# Designing an antibody Fv against Vibrio ZapA

The target is the cell division protein ZapA from Vibrio.

Target sequence: MSSQAVEVEILGKLTRVNCPAGQEEALLQAAKRLNDRLKDMTDKTKVTNEVHLLTIAALNCCYDLEARDSSTQQQQELHEQLNERMEKLSASLDDALSKVQPGKPSALS

Starting heavy and light chains, each numbered sequentially: VH: EVQLVESGGGLVQPGGSLRLSCAASGFTFDISTIHWVRQAPGKGLEWVGLIVTYSGTAIYDPKFQDRATISADNSKNTAYLQMNSLRAEDTAVYYCARSKYSALHYWGQGTLVTVSS VL: DIQMTQSPSSLSASVGDRVTITCRASRDIDGFLNWYQQKPGKAPKVLIYYTDRLAEGVPSRFSGSGSGTDYTLTISSLQPEDFATYYCLQSHGEIQTFGQGTKVEIK

Here is the predicted structure of the unmutated complex.
């Protein structure tokens, strides 16, 4: 099993992640997507606490995964409903973040 | 085929500024880390800094931090090095390079900057 | 800032010789040490990354070793195309640092 250290940057910090050979582009695409989500959340919230931001981003990712696992006859319509709810969830996170203590980050991927 | 092409070198007066370009092709630019390295005539390699293109985060050797800016335009697949307050010791060939596995696997051909009256 | 001390500064060798170049870091760099070859008028070329991993297209006569602060590039049987300047680069820190280089010349 061959792995290589790949540098990823999240919230201004470079971190090395061991990556199976040939998976580095997928890992970097994931890092870019996470960075984009974190930038969106920072623009929409007044909270700059990194643990809070990462916790919400991780929960959003897990929510998206649960929605993909759902078996429905109208998967197209469910996808549109989830997008609409994610937009609303992002808009109301300001209110929730002012009341929540930092949680511990969960491993994902 | 991965290609990096530096441009913008030439003759610059002391105290002046330079802006170098690193045009990239053959790889996904907006998930990359691009480095700048320079080499004065007859001298060794000197690391200047890097940029993470998807976030815009740049990191510099402290020697250059007050007068260098590294940036990227992902719509043009191009990284930039801006340096101000140039001195004779800034005369060098400037390279850009793409990082892979924490090493500089791909290099451009370099562009020469000469700082002289 | 991690300082790199590369030795020797230059060496003379004949085709077929075994050549050894060393780099020492001012602190532990956890194997994040890369080796580059540069010929006059050309951009550098990666030979070895992460201590001992051979870059694509690099002949097997090149090898790397080391740990902690001490690292070595070895050329097992020098060829005519190997006369060049060699640099190490530590990539452990956010700020990366080259050694001063080793020029390998024909004896």
């Amino acid at each position: 099993m061959s792995s290589q250290a790949v540098e990823v940057e999240i919230l201004g910090k470079l971190t090395r992640v061991n990556c199976p050979a040939g998976q580095e582009e997928a890992l970097l695409q994931a890092a870019k997507r996470l960075n984009d989500r974190l930038k969106d959340m920072t623009d929409k919230t007044k909270v700059t606490n990194e643990v809070h931001l990462l916790t919400i981003a991780a929960l959003n990712c897990c929510y998206d995964l649960e929605a993909r696992d759902s078996s429905t006859q109208q998967q197209q319509e469910l996808h549109e409903q989830l997008n609409e709810r994610m937009e609303k969830l992002s808009a109301s996170l300001d209110d929730a973040l002012s009341k929540v203590q930092p949680g511990k980050p969960s491993a994902l991927s | 085929e991965v290609q990096l092409v530096e441009s913008g070198g030439g003759l610059v007066q002391p105290g002046g500024s330079l802006r170098l370009s690193c045009a990239a092709s053959g790889f996904t630019f907006d998930i990359s880390t691009i480095h700048w390295v320079r080499q004065a005539p007859g001298k060794g390699l000197e690391w200047v800094g890097l940029i993470v293109t998807y976030s815009g985060t740049a990191i510099y050797d402290p020697k250059f931090q007050d007068r260098a800016t590294i940036s990227a335009d992902n719509s043009k697949n191009t990284a930039y090095l801006q340096m101000n307050s140039l001195r004779a010791e800034d005369t060098a060939v400037y390279y850009c390079a793409r990082s892979k596995y924490s090493a500089l696997h791909y290099w451009g051909q370099g562009t020469l900057v000469t700082v002289s009256s | 800032d991690i300082q790199m001390t590369q030795s020797p500064s230059s060496l003379s060798a004949s085709v077929g010789d075994r050549v050894t170049i060393t780099c020492r870091a001012s602190r532990d760099i956890d194997g994040f040490l890369n080796w580059y070859q540069q010929k006059p008028g050309k951009a550098p070329k990666v030979l070895i990354y992460y201590t001992d991993r051979l870059a694509e297209g690099v002949p097997s006569r090149f090898s790397g070793s080391g740990s902690g602060t001490d690292y070595t590039l070895t050329i097992s049987s020098l060829q005519p195309e190997d006369f060049a300047t060699y640099y190490c680069l530590q990539s452990h820190g956010e700020i990366q640092t080259f050694g001063q280089g080793t020029k390998v010349e024909i004896k």

Every structure and effect described here comes from a computed prediction of the interface, not from measurement.

## Heavy CDR3 and the neighbouring light chain

The first design, with glycine in place of heavy Tyr101 and asparagine in place of light Arg53, was a poorer predicted binder than the start. The tyrosine had packed against target Gln4 and Glu24, and the arginine had hydrogen-bonded to target Gln4 and the Ser3 backbone. The variant could not be placed reliably, and neither substitution could be blamed alone.

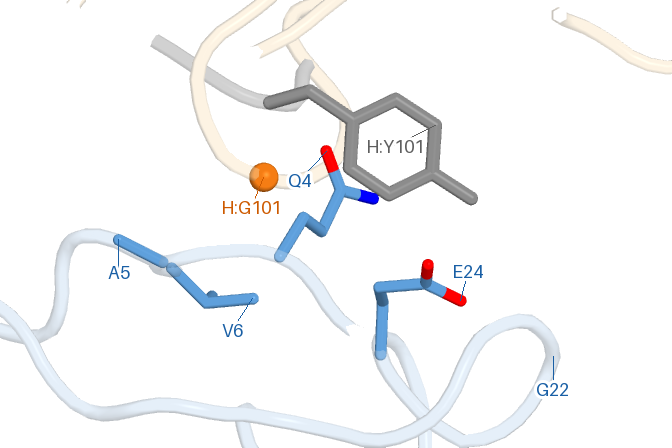
Glycine in place of heavy Tyr101 near target Gln4 and Glu24, with the old side chain gray, the new residue orange and the target blue. Each close-up shows one of several predicted models, with close polar atoms joined by dashes; the description keeps to bonds found in a majority of the models.

With threonine in place of heavy Ser102, tryptophan in place of light Phe32 and serine in place of light Arg53, computed binding went up. Thr102 packed against target Ala5 and Arg16, which the serine had only grazed, and Trp32 met the same pair with a larger ring. Fuller packing may have outweighed the loss of Arg53's hydrogen bonds. All three substitutions were carried forward.

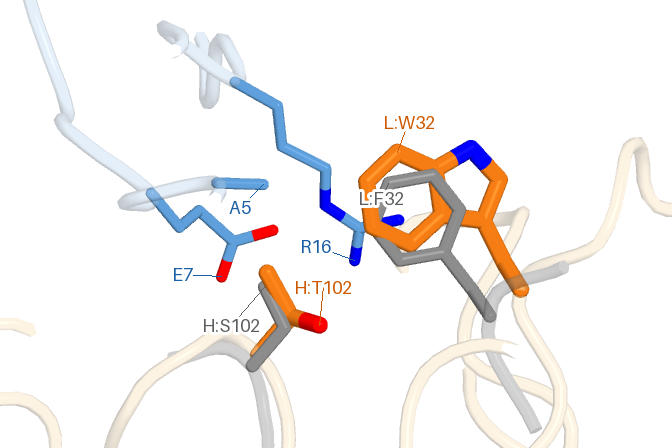
Threonine at heavy 102 and tryptophan at light 32 beside target Ala5, Glu7 and Arg16.

Histidine in place of heavy Ser55, glutamate in place of heavy Thr102 and leucine in place of light Glu94 brought a large predicted loss. Ser55 had hydrogen-bonded to target Glu9, whereas Glu94 had made little contact. No trustworthy complex emerged, but a carboxylate at 102 might have been repelled by nearby target Glu7.

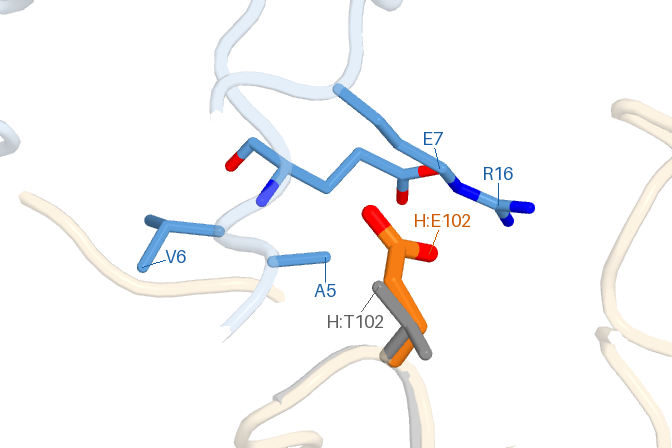
Glutamate at heavy 102, overlaid on the earlier pose near target Ala5, Glu7 and Arg16.

Serine in place of heavy Thr102, arginine in place of heavy His105 and phenylalanine in place of light Trp32 made a poorer predicted binder. Ser102 exchanged packing for a hydrogen bond to the target's Ala5 backbone, Phe32 kept the same partners, and position 105 had no lasting contact either way. Heavy Tyr101 even gained contacts, so the interactions did not readily explain the loss.

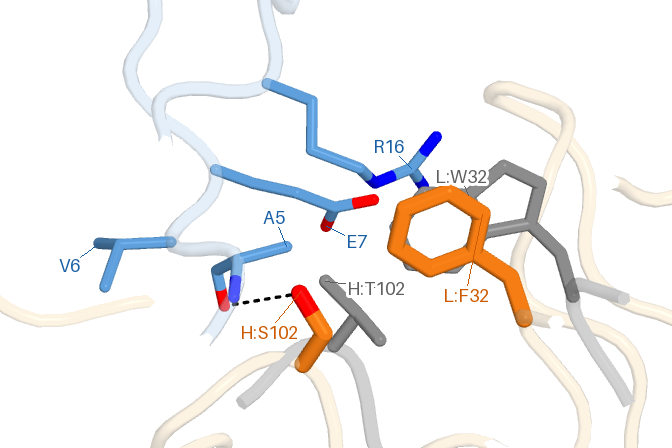
Serine at heavy 102 and phenylalanine at light 32 beside target Ala5 and Arg16.

## Heavy loops against the strand and helix

Computed binding went down sharply with isoleucine in place of heavy Thr28, phenylalanine in place of heavy Tyr54 and phenylalanine in place of light Trp32. Thr28 had hydrogen-bonded to target Glu25, and Tyr54 to the target's Glu9 backbone while lying against helix residues Ala31, Lys32 and Asn35. Both heavy substitutions removed a hydroxyl, a possible cause, although the new binding mode was uncertain.

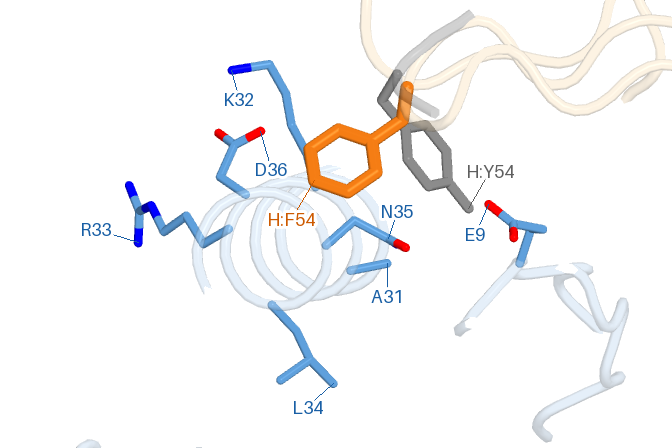
Phenylalanine at heavy 54, overlaid on the earlier pose near target Glu9, Lys32 and Asn35.

Leucine in place of heavy Val52 and glycine in place of heavy Tyr101 gave a predicted gain, and the pair was retained. The binder shifted on the target. Leu52 reached beyond target Glu9 to Lys13 and Leu14, while the Gly101 backbone hydrogen-bonded to the target's Glu7 backbone and to Glu24. Removing the ring plausibly let the loop approach the strand. Glycine here had also appeared in the first design, so its value may depend on the accompanying residues.

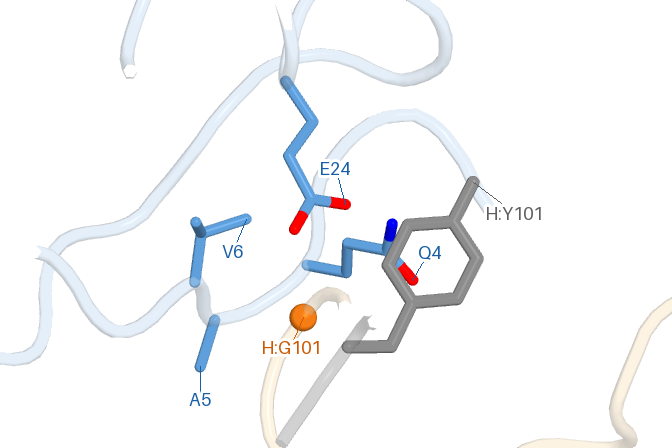
Glycine in place of heavy Tyr101 near target Gln4, Val6 and Glu24.

Aspartate in place of heavy Thr28, serine in place of heavy Thr102 and phenylalanine in place of light Trp32 produced a predicted loss against this new best design. Asp28 gained a salt bridge to target Lys32 and kept a hydrogen bond to Gln29, but lost the one to Glu25. Heavy Asp30 stopped packing against that lysine, and Ser102 only brushed target Ala5. The added charge pair did not rescue the combination.

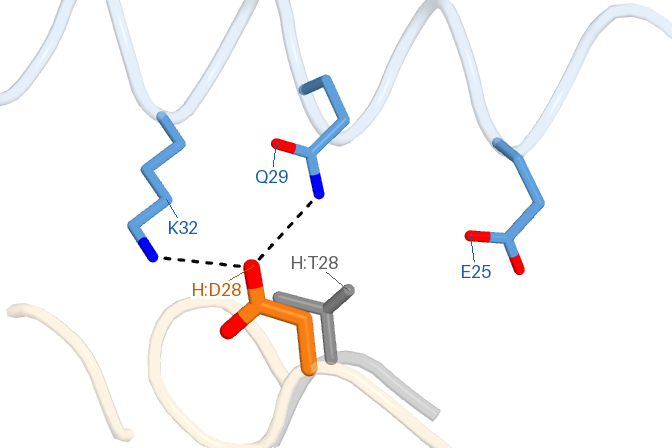
Aspartate at heavy 28 with target Glu25, Gln29 and Lys32.

A design with aspartate in place of heavy Ile31, glutamine in place of heavy Ser55 and lysine in place of heavy Gly101 was a much poorer predicted binder. Ile31 had rested on target Leu28, Ala31 and Lys32, a largely nonpolar surface likely to suit a carboxylate badly. The other substitutions enlarged residues that had hydrogen-bonded to the target strand. Without a dependable structure, these remained possible explanations.

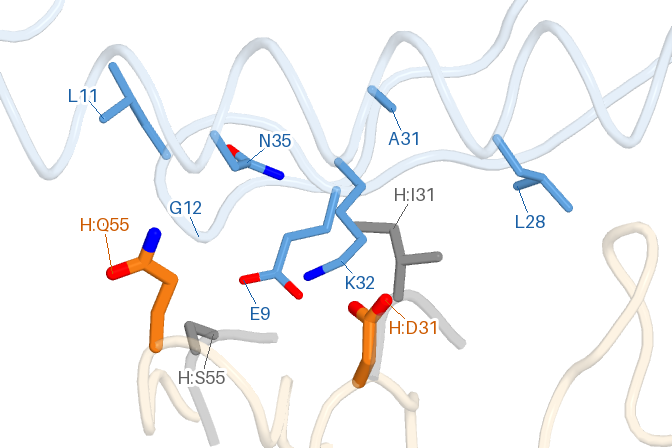
Aspartate at heavy 31 and glutamine at heavy 55, overlaid on the earlier pose near target Glu9, Leu28 and Lys32.

## Around target Arg16 and Glu9

Computed binding went down with phenylalanine in place of light Trp32 and glutamate in place of light Ser91. Glu91 kept the backbone hydrogen bond to target Arg16, but lost the serine's side-chain bond and formed no salt bridge. Phe32 still met target Ala5 and Arg16. An opposite charge nearby was no guarantee of pairing.

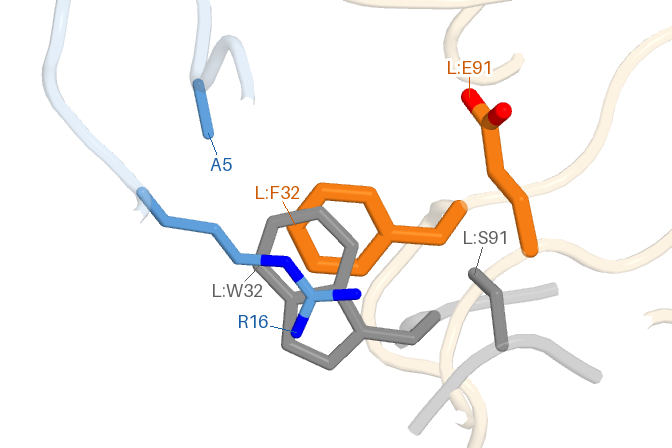
Phenylalanine at light 32 and glutamate at light 91 beside target Ala5 and Arg16.

Serine in place of heavy Thr102 and phenylalanine in place of light Trp32, with nothing else changed, also gave a predicted loss. Packing between position 102 and target Ala5 dwindled, and hydrogen bonds from heavy Ser99 to target Glu7 and light Ser91 to target Arg16 disappeared, though other contacts formed. This result favored threonine and tryptophan as a pair, perhaps for their greater bulk, without separating their contributions.

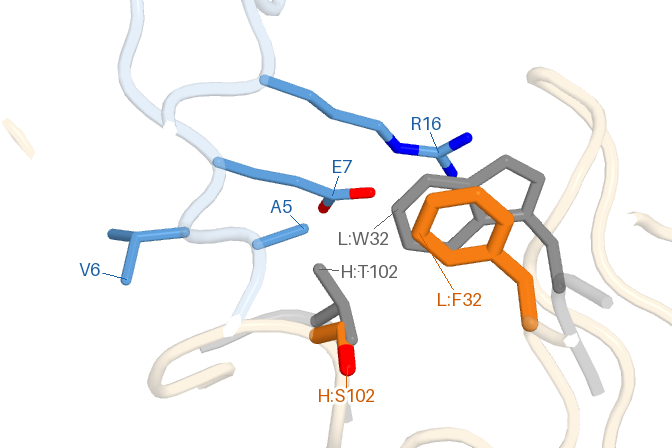
Serine at heavy 102 and phenylalanine at light 32 with target Ala5, Glu7 and Arg16.

Glutamate in place of heavy Thr28, isoleucine in place of heavy Ser55 and tryptophan in place of light Ser91 caused a large predicted loss. The three small hydroxyl-bearing residues had hydrogen-bonded to the target: Thr28 to Glu25 and Gln29, Ser55 to Glu9, and Ser91 to Arg16. Their larger replacements may have fitted poorly, but no convincing arrangement was found.

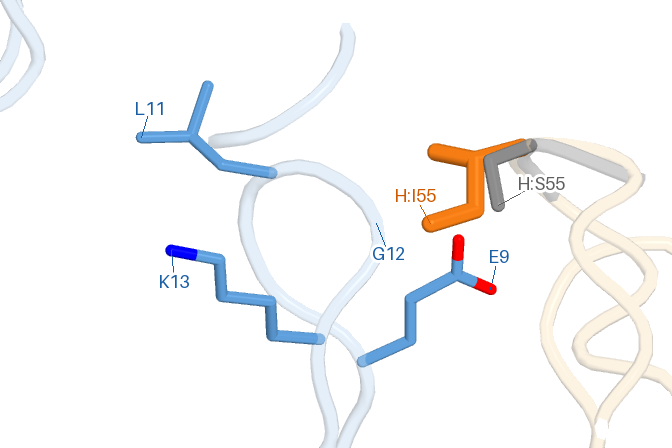
Isoleucine at heavy 55, overlaid on the earlier pose near target Glu9, Gly12 and Lys13.

With valine in place of heavy Leu52 and phenylalanine in place of light Trp32, computed binding fell steeply. The complex was poorly defined. Other Phe32 variants of the same parent had suffered less, which suggested that leucine's reach to target Lys13 and Leu14 mattered.

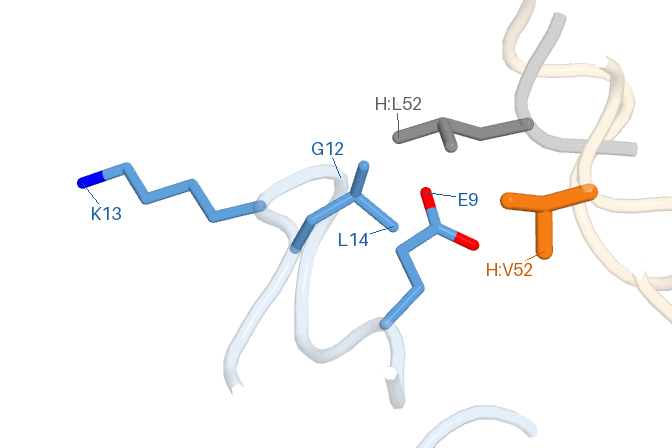
Valine in place of heavy Leu52 near target Glu9, Lys13 and Leu14.

Leucine in place of heavy Ser55 and valine in place of light Tyr49 made a far poorer predicted binder. Neither side chain could reproduce the earlier hydrogen bonds, from Ser55 to target Glu9 and from framework Tyr49 to target Gln4. Losing these polar anchors was a plausible cause, though the variant's position was unresolved.

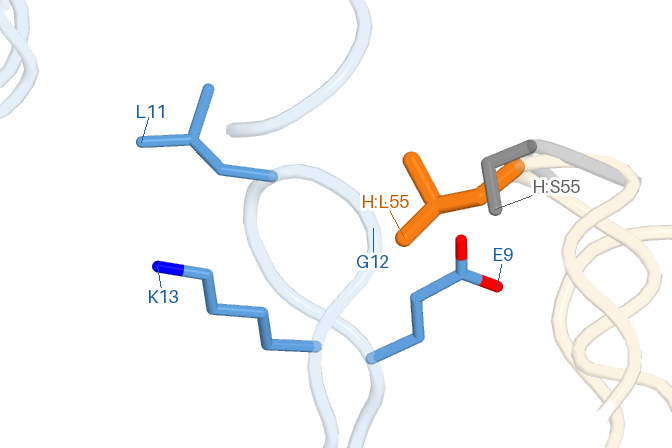
Leucine at heavy 55, overlaid on the earlier pose near target Glu9, Leu11 and Gly12.

## Along the target strand and its flanks

A large predicted loss followed aspartate in place of heavy Thr53 and leucine in place of heavy Gly101. Thr53 had lain at the edge of target Glu9, where another acid might be repelled, and leucine could have obstructed the backbone pairing with target Glu7. The structure was too uncertain to distinguish these ideas.

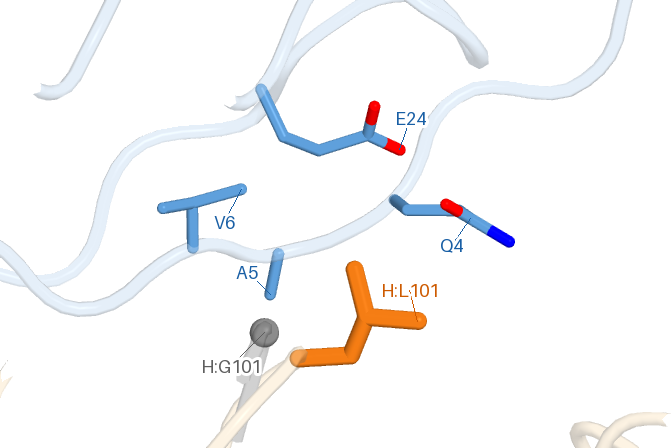
Leucine in place of heavy Gly101 near target Gln4, Val6 and Glu24.

Phenylalanine in place of heavy Gly101 and lysine in place of light Tyr49 lowered computed binding. Phe101 packed against target Gln4, Val6 and Glu24, but both of glycine's backbone hydrogen bonds were gone. Lys49 still hydrogen-bonded to target Gln4, without the tyrosine's packing. The new aromatic contacts apparently did not repay these losses.

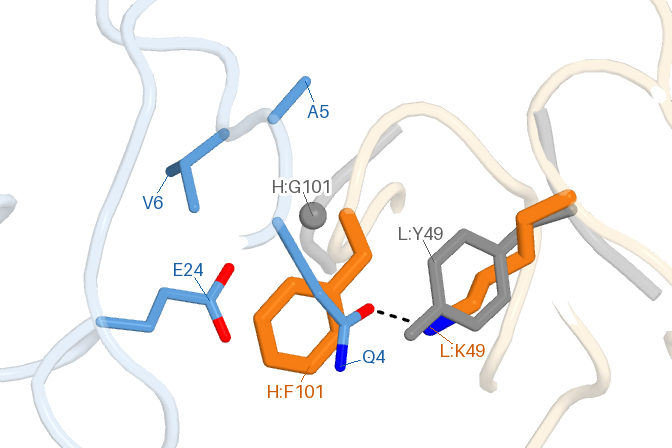
Phenylalanine at heavy 101 and lysine at light 49 with target Gln4, Val6 and Glu24.

Leucine in place of heavy Thr33, threonine in place of heavy Ser99 and glycine in place of light Ser91 yielded a better predicted binder, which replaced the best design so far. Thr33 had scarcely reached target Leu14, whereas Leu33 packed against both Val8 and Leu14. The heavy Thr53 backbone also gained a hydrogen bond to target Glu9. Thr99 lost the bond to target Glu7, and Gly91 kept only the backbone bond to target Arg16. Added hydrophobic contact may have outweighed these polar losses, though no substitution was tested alone.

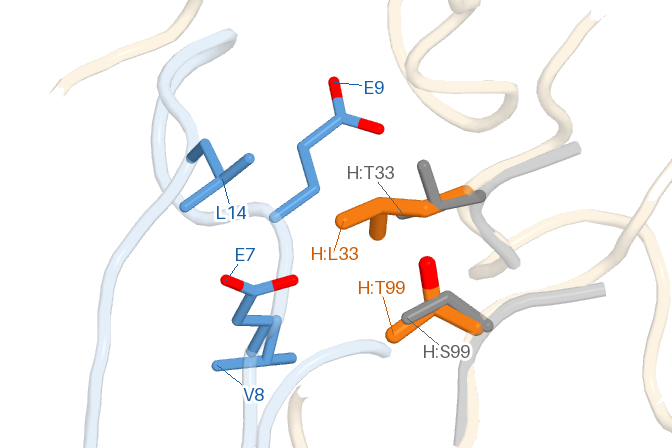
Leucine at heavy 33 and threonine at heavy 99 beside target Glu7, Val8 and Leu14.

Computed binding went far down with serine in place of heavy Asp30 and arginine in place of heavy Leu50. Serine could not maintain Asp30's salt bridge to target Lys32, and arginine put a bulky charge at a position bordering target Leu14. Either could have contributed, as no credible complex was obtained.

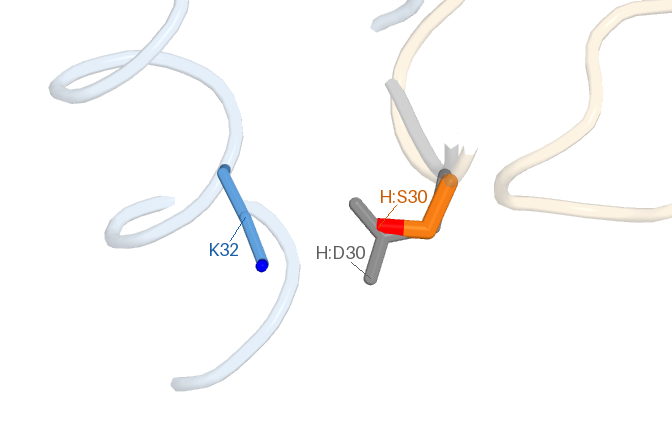
Serine at heavy 30, overlaid on the earlier pose near target Lys32.

Phenylalanine in place of heavy Leu52 and tryptophan in place of heavy Tyr54 gave a much poorer predicted binder. Phe52 lost contact with target Lys13. Trp54 still packed against target Glu9, Asn35 and Asp36, and added Lys32, but made none of tyrosine's hydrogen bonds to those first three residues. Larger rings seemed a poor exchange for that network.

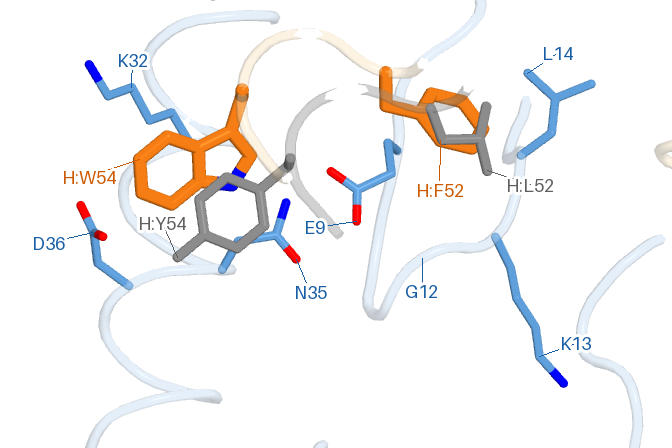
Tryptophan at heavy 54 and phenylalanine at heavy 52 near target Glu9, Leu14, Asn35 and Asp36.

## The interface as a whole

The best design overall carried heavy Leu33, Leu52, Thr99, Gly101 and Thr102 with light Trp32, Ser53 and Gly91. It was a far better predicted binder than the start, with moderate confidence in its modelled interface.

Its sequences: VH: EVQLVESGGGLVQPGGSLRLSCAASGFTFDISLIHWVRQAPGKGLEWVGLILTYSGTAIYDPKFQDRATISADNSKNTAYLQMNSLRAEDTAVYYCARTKGTALHYWGQGTLVTVSS VL: DIQMTQSPSSLSASVGDRVTITCRASRDIDGWLNWYQQKPGKAPKVLIYYTDSLAEGVPSRFSGSGSGTDYTLTISSLQPEDFATYYCLQGHGEIQTFGQGTKVEIK

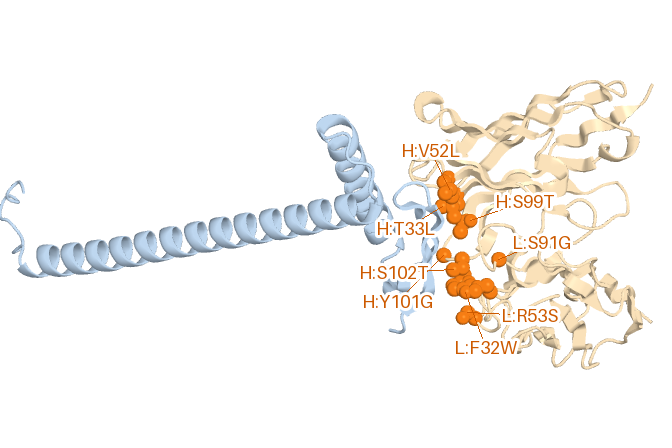
The final complex, with the target pale blue, the binder pale orange and side chains that differ from the start as orange spheres.

Because substitutions always came in groups, preferences at single positions remain inferences. The predictions favored close backbone contact with the target strand, through glycine at heavy 101 opposite Glu7 and heavy residues 53 to 55 around Glu9, with a small hydroxyl-bearing serine at 55. They favored leucines at heavy 33 and 52 over the target's Val8 and Leu14 patch, and heavy Thr102 with light Trp32 around target Ala5 and Arg16.

Along the target helix, the favored design kept heavy Tyr54 hydrogen-bonded to Asn35 and Asp36, acidic heavy Asp30 paired with Lys32, nonpolar heavy Ile31 against Ala31, and heavy Thr28 bonded to Gln29. Light Tyr49 held target Gln4. The predictions argued against larger residues at heavy 55, restoring a side chain at heavy 101 once its backbone had paired, exchanging heavy Tyr54 for another aromatic, and adding charges beside nonpolar patches or acids beside the target's glutamates.